A binder for this site on mycobacteriophage D29 Gp61 had to solve two chemical problems at once. The target's strands and neighboring helices presented hydrophobic side chains to be covered, while nearby backbone groups and charged residues needed polar partners or continued access to water.

Target sequence: MNRVAVIGNTNWQNKRKVQETLQMLKKKFGEELIVVGAGGNEGANSMVRKYALEFAIQYEEYNPSFSGYNMYSAMPESYYGKSYHFSQLHHRMKLIAERCDYMMILTNEMQLDPVLQTAWTKTKKLNKPVVILG

Starting nanobody: QVQLVESGGGLVQAGGSLRLSCAASGYTSDLNAMGWFRQAPGKEREGVAAMILPFGIPLYADSVKGRFTISRDKGKNTVYLQMDSLKPEDTATYYCAAAYRFTGFDDWDHWGQGTQVTVSS

A model of the two together, with the target as the first chain:
């Protein structure tokens, strides 16, 4: 099995590029393809989930795991450190980088946002192929 | 900086074959793509074939699918374009290009000097 992480930013609008990317991966890897997604309800990550399922591509998801601290806590950040929200977003990307064999990052931004940067940096450190598609 | 050196162009009869090569040197570790473009006299430059380097995934313009094959040396930043079943309309200057981000055939960062391919009837 070949696990390809396909992740991107929340402001990604180009549905056709996501479809083309997944079809390109399906052609390359065939029935051994597993797409690893980051989850969520917006942008590239949501589209990856939608179209992987639509194209009958095997799909694994590492969505953010939000605890009560991320959604309901009013405690000062210094007492608990950084919000679980940010920590969970970054940790998810490290898990994806460790799980995948290849990574593709979809963004139109000149710089990777901090969460995508974590994914890129970890994947590079693990000596795994990573490409930025825009 | 990145330098791209093409070779392998020439004159060939229709139906024949040529193999172009392009060696990238310099600071190449962040390149995401290398590929081939062509420009015939009086026409706009067009994409021919590209390789997403980290994945080894080839992409082709529709006009060359099934006839041209892009490949690369494992572990090197050298790409090849095998051109089979050549037609007179394939006559052009062929350019190697490289990109730090893959956007299809748009907005490539570095360009070679070009090599002439001429296909006679």
């Amino acid at each position: 099995m070949n696990r390809v992480a396909v992740i991107g930013n929340t402001n990604w609008q180009n549905k056709r590029k996501v479809q083309e990317t997944l079809q390109m991966l399906k052609k390359k890897f065939g029935e051994e393809l597993i797409v690893v997604g980051a989850g969520g309800n917006e942008g590239a990550n949501s589209m990856v989930r939608k179209y992987a399922l639509e194209f009958a591509i095997q799909y694994e998801e590492y969505n953010p795991s939000f605890s009560g601290y991320n959604m309901y806590s009013a405690m000062p950040e210094s007492y608990y450190g950084k919000s679980y929200h940010f920590s969970q977003l970054h940790h998810r990307m490290k898990l994806i980088a460790e799980r995948c064999d290849y990574m593709m990052i979809l963004t139109n931004e000149m710089q990777l946002d901090p969460v995508l940067q974590t994914a890129w940096t970890k994947t590079k450190k693990l000596n795994k192929p990573v490409v930025i598609l825009g | 900086q990145v330098q791209l050196v093409e070779s392998g162009g020439g004159l060939v009869q229709a139906g024949g074959s040529l193999r172009l090569s392009c060696a990238a040197s310099g600071y190449t570790s962040d390149l995401n793509a290398m590929g081939w473009f062509r420009q015939a006299p009086g026409k706009e430059r067009e994409g021919v074939a590209a390789m997403i380097l980290p994945f080894g995934i080839p992409l082709y313009a529709d006009s060359v699918k099934g006839r041209f094959t892009i490949s690369r040396d494992k572990g090197k930043n050298t790409v090849y374009l095998q051109m089979d079943s050549l037609k007179p309309e394939d006559t052009a200057t062929y350019y190697c290009a490289a990109a730090y981000r893959f956007t299809g055939f748009d907005d490539w960062d570095h360009w070679g000097q070009g090599t002439q391919v001429t296909v006679s009837s």

All structures were modeled, so every binding effect described here is a prediction rather than a measurement. Numbering runs sequentially along each chain, not by an antibody scheme. In each round, a script made replacements in the template, meaning the best design so far.

Round 1 put aspartate in place of Asn32, leucine in place of Phe55 and tyrosine in place of Trp108. In CDR1, Asn32 had touched target Val131. In CDR2, Phe55 had sat among target Val4, Leu25, Phe29, Tyr102, Met103, Met104 and Val131, while Trp108 in CDR3 had no lasting contact. These replacements were expected to lower affinity. Asp32 gained a hydrogen bond to the target's Ile132 backbone, and the Leu55 backbone bonded to target Lys28, but leucine packed against only Tyr102 and Met104 of the patch. It probably filled this hydrophobic space less well than the ring had.

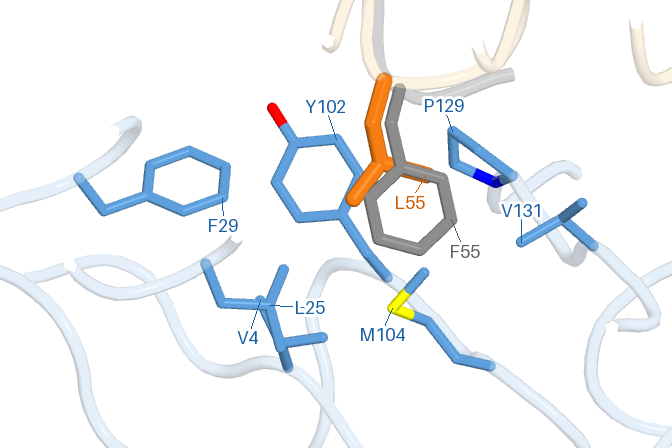
Leucine (orange) in place of Phe55 (gray), with target residues including Tyr102 and Met104 in blue. These views use one predicted model apiece and draw its polar contacts as dashes; the discussion ignores those that don't recur across predictions.

Round 2 tried serine in place of Asn32, threonine in place of Ile52 and leucine in place of Arg101. Asn32 and Ile52 had shared target Val131, with Ile52 also covering target Met24. Arg101, in CDR3, had hydrogen-bonded to the target backbone at Thr107 and Glu109. When these went in, predicted affinity fell sharply. No reliable binding pose emerged, plausibly because leucine cannot donate side-chain hydrogen bonds and threonine offers less nonpolar surface.

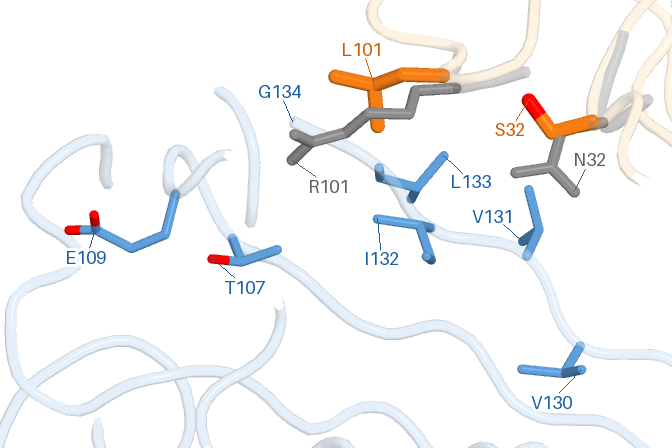
Leucine in place of Arg101 and serine in place of Asn32, overlaid on the template's pose near target Thr107, Glu109 and Val131.

Round 3 placed two replacements in CDR3: asparagine in place of Thr103, which had rested against target Gly134, and glutamate in place of Asp106, which had no steady partner. The variant was predicted to be a far better binder and became the template. Asn103 still touched Gly134, and Glu106 still lacked a partner, so their contacts did not explain the gain.

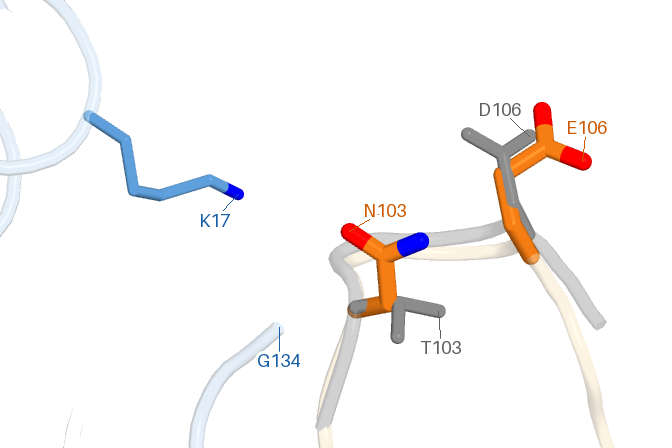
Asparagine in place of Thr103 and glutamate in place of Asp106, with target Lys17 and Gly134.

Round 4 put arginine in place of Ile52, methionine in place of Pro54 and tryptophan in place of Phe55. Pro54 had lain against target Pro129 and Val130, while the other two covered the hydrophobic surface around target Val131. Compared with the template, the variant was predicted to bind far more weakly. It could not be placed with confidence, suggesting that three larger side chains, one charged, overcrowded this surface.

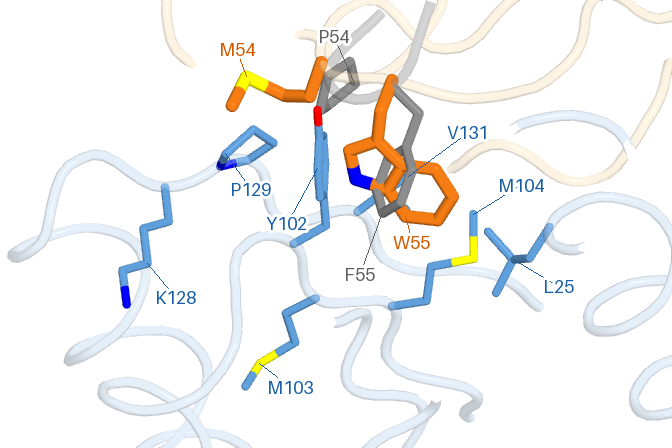
Tryptophan in place of Phe55 and methionine in place of Pro54, overlaid on the template's pose near target Tyr102 and Pro129.

Round 5 brought valine in place of Ile52, tyrosine in place of Phe55 and leucine in place of Arg101. The first two positions had covered the hydrophobic patch, and Arg101 had bonded to the target loop at Thr107, Glu109 and Met110. With these replacements, modeled engagement was severely impaired, and no dependable pose remained. Burying a hydroxyl, trimming the packing or losing the loop bonds could each have contributed.

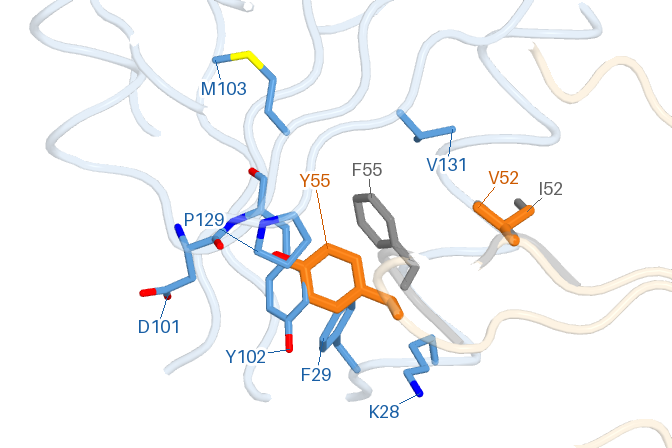
Tyrosine in place of Phe55 and valine in place of Ile52, overlaid on the template's pose near target Phe29, Tyr102 and Val131.

Round 6 used serine in place of Asp30, which had grazed target Trp120 and Lys124, and leucine in place of Asn103, which had touched target Gly134. Introduced together, they gave a badly compromised predicted affinity and an uncertain pose. Gly134 ends the target chain, so its surroundings may have suited polar threonine or asparagine better than leucine, though the lost charge at binder position 30 could also have mattered.

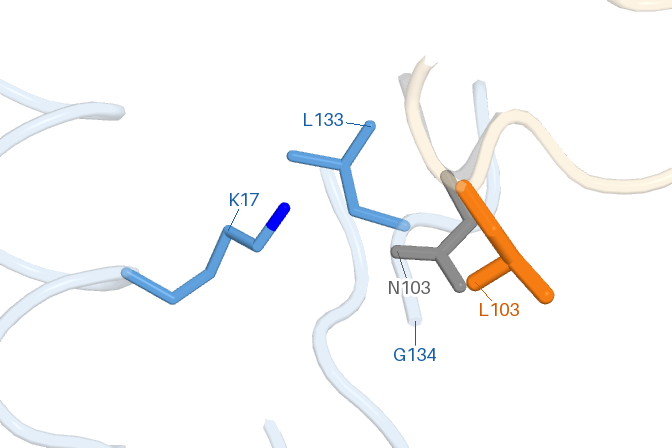
Leucine in place of Asn103, overlaid on the template's pose near target Lys17 and Gly134.

Round 7 put glycine in place of Pro54, serine in place of Ile57 and lysine in place of Arg101. On the target, Pro54 had met Pro129 and Val130, Ile57 had covered Met24 and Lys28, and Arg101 had held the loop backbone. The set was expected to lower affinity greatly, and it yielded no trustworthy pose. Lysine kept the charge but perhaps could not bridge several carbonyls as arginine's broad guanidinium can, while serine removed nonpolar bulk.

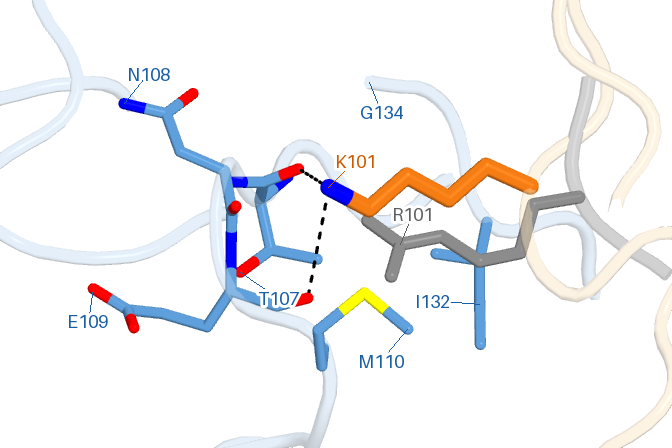
Lysine in place of Arg101, beside target Thr107, Glu109 and Met110.

Round 8 tried methionine in place of both Phe55 and Ile57, with serine in place of Phe102. The CDR2 pair had covered the patch and adjoining helix. Binder Phe102 had touched target Leu133 and paired its backbone with target Ile132 and Gly134. When these went in, predicted affinity fell steeply. The pose was unresolved, possibly because flexible or small side chains were poor substitutes for shaped hydrophobic ones.

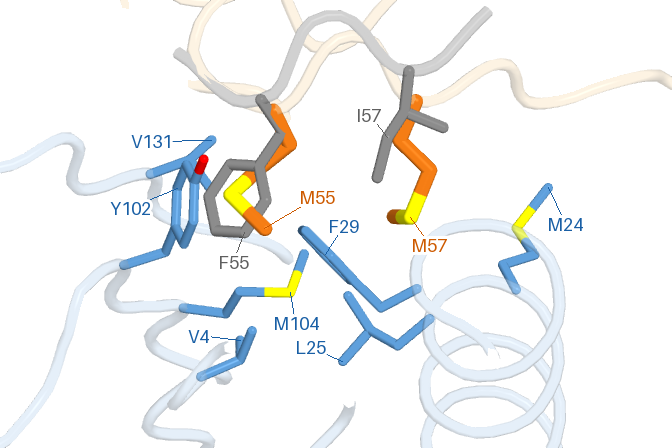
Methionine in place of Phe55 and Ile57, near target Met24, Phe29 and Met104.

Round 9 introduced glutamine in place of Asn32, glycine in place of Pro54 and aspartate in place of Gly56. On the target, Asn32 had contacted Val131 and the Ile132 backbone, Pro54 had met Pro129 and Val130, and Gly56 had brushed Lys28. This was predicted to be a better binder and became the template. Gln32 kept the same contacts, Gly54 made only faint ones, and Asp56 formed a backbone hydrogen bond to Lys28. Binder Phe55 left target Val4, Leu25 and Phe29 for Pro129 and Val130, suggesting that a rearranged loop let the ring take over proline's surface.

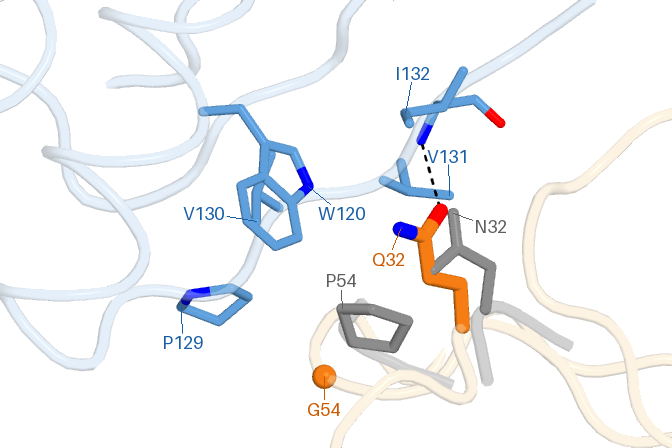
Glutamine in place of Asn32 and glycine in place of Pro54, along target Pro129 to Ile132.

Round 10 put aspartate in place of Ser29, which had skimmed target Lys124, and valine in place of Gln32, which had contacted target Val131 and Ile132. Variant and template were predicted to bind about equally, and the template was kept. Asp29 gained a backbone hydrogen bond to Lys124, while Val32 retained the packing but lost the bond to Ile132. The two effects may have canceled.

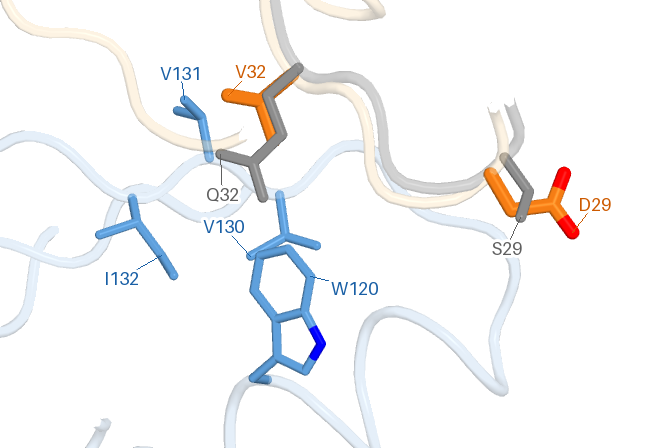
Valine in place of Gln32 and aspartate in place of Ser29, with target Trp120 and Val131.

Round 11 tested arginine in place of Gln32 and proline in place of Gly54. Gln32 had bonded to the target's Ile132 backbone, and Gly54 had scarcely reached target Tyr102 and Pro129. Once the binder took on both, its modeled engagement was greatly impaired, with no convincing pose. Proline had been tolerated earlier but may not have suited a loop that now carried Asp56, although this round did not separate the replacements.

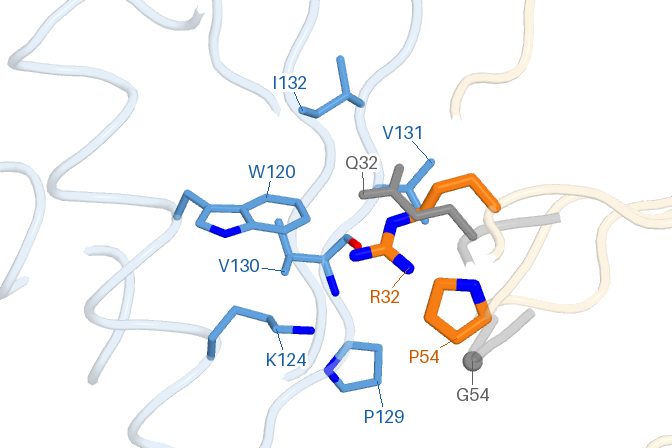
Arginine in place of Gln32 and proline in place of Gly54, near target Trp120, Lys124 and Pro129.

Round 12 put glycine in place of Ser29, leucine in place of Phe55 and tyrosine in place of Arg101. Ser29 had lightly touched target Lys124, Phe55 had spanned the hydrophobic strands, and Arg101 had bonded to target Thr107 and Glu109. Introduced into the binder, the trio gave a severely compromised predicted affinity. No pose was well supported, probably reflecting the loss of both ring packing and loop hydrogen bonds.

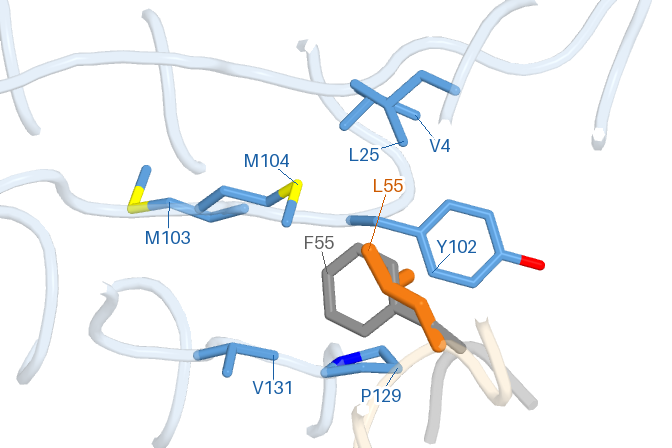
Leucine in place of Phe55, among target Tyr102, Met104 and Val131.

Round 13 combined arginine in place of Gln32, threonine in place of Pro58 and tyrosine in place of Trp108. Only Gln32 had made steady contacts, with target Val131 and Ile132. These replacements were expected to raise affinity and were carried forward. Arg32 lay against target Trp120 and Val131 and bonded to the Val130 backbone, despite the nearby positive charge of target Lys124. Binder Asp30 gained a salt bridge to that lysine, perhaps offsetting the repulsion. Binder Asn103 gained a hydrogen bond to target Gly134, while binder Phe55 and Phe102 each lost some contact. Given round 11, arginine's value appeared to depend on context.

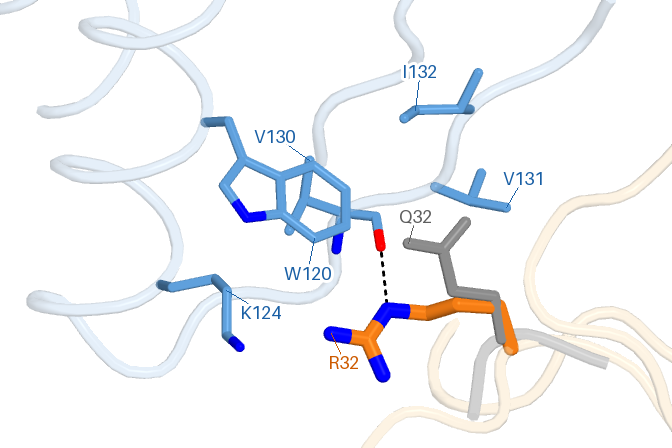
Arginine in place of Gln32, beside target Trp120, Lys124 and Val130.

Round 14 tried tyrosine in place of Arg32, serine in place of Ile52 and tryptophan in place of Phe55. All three old residues had touched target Val131. Against the template, the variant was predicted to bind much more weakly. It found no reliable pose, possibly because two bulky rings and a small polar side chain disrupted the fit around that valine.

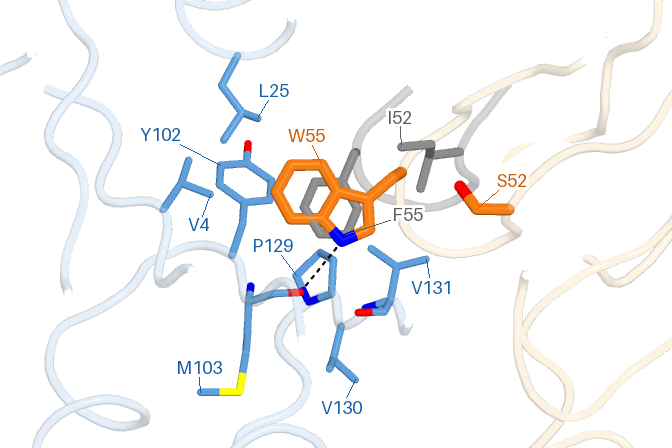
Tryptophan in place of Phe55 and serine in place of Ile52, near target Tyr102 and Val131.

Round 15 put tyrosine in place of Asp56 and histidine in place of Phe102, whose backbones had bonded to target Lys28 and Ile132, respectively. With this pair, predicted engagement was strongly impaired. Yet both bonds survived, and His102 added contacts with target Leu133 and Gly134. Binder Arg101 lost its bond to target Met110, but the contacts did not readily explain so large a decline.

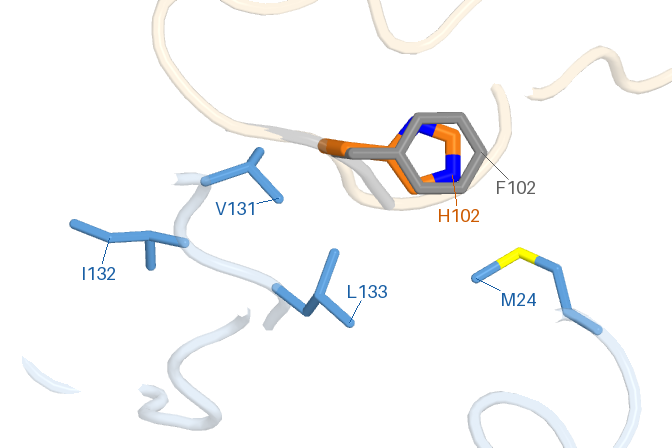
Histidine in place of Phe102, near target Ile132 and Leu133.

Round 16 brought valine in place of Arg32, serine in place of Arg101 and lysine in place of Phe102. The old residues had held the target backbone at Val130, along the Thr107 loop and at Ile132, respectively. Together, the replacements gave a deeply compromised predicted affinity and no credible pose. Valine had been tolerated in round 10, which pointed tentatively to the CDR3 changes.

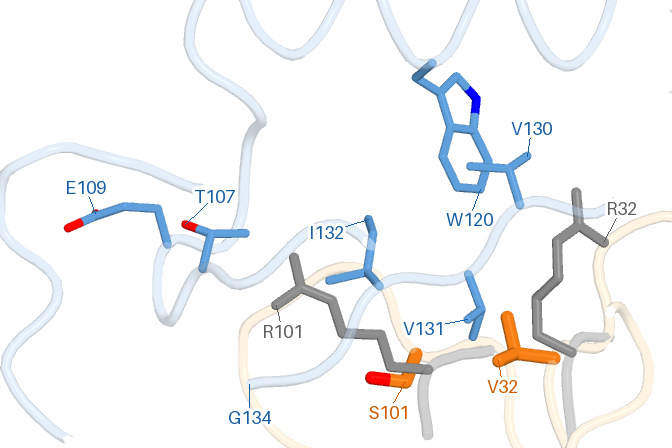
Serine in place of Arg101 and valine in place of Arg32, overlaid on the template's pose near target Thr107, Glu109 and Trp120.

The best design overall came from round 13, with a confidently modeled interface and far better predicted binding than the start. It carried Arg32, Gly54, Asp56, Thr58, Asn103, Glu106 and Tyr108.

Final sequence: QVQLVESGGGLVQAGGSLRLSCAASGYTSDLRAMGWFRQAPGKEREGVAAMILGFDITLYADSVKGRFTISRDKGKNTVYLQMDSLKPEDTATYYCAAAYRFNGFEDYDHWGQGTQVTVSS

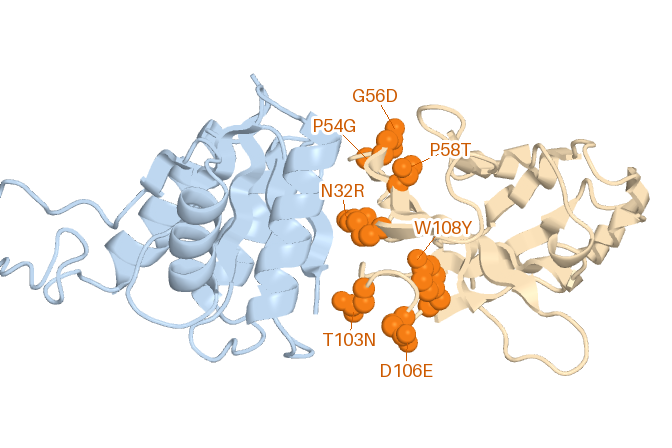
The final complex, with the target pale blue, the binder pale orange and side chains that differ from the start as orange spheres.

The predictions favored a hydrophobic center in CDR2: phenylalanine at binder position 55 over target Tyr102, Met104 and Val131, and isoleucines at 52 and 57 against target Met24. Around it they favored hydrogen bonds to the target backbone, from binder Arg101 to the Thr107 loop, from the Phe102 backbone to Ile132, and from a polar Asn103 to Gly134. Binder position 32 accepted several side chains, with the best design pairing arginine against target Trp120 with an acidic Asp30 beside target Lys124.

The predictions disfavored resizing the hydrophobic center or making it more polar, and giving up Arg101, even for lysine. Every variant that replaced binder Ile52, Phe55, Ile57, Arg101 or Phe102 fared worse. Because replacements always came in groups, these five were the residues most worth preserving, but their individual contributions remained unresolved.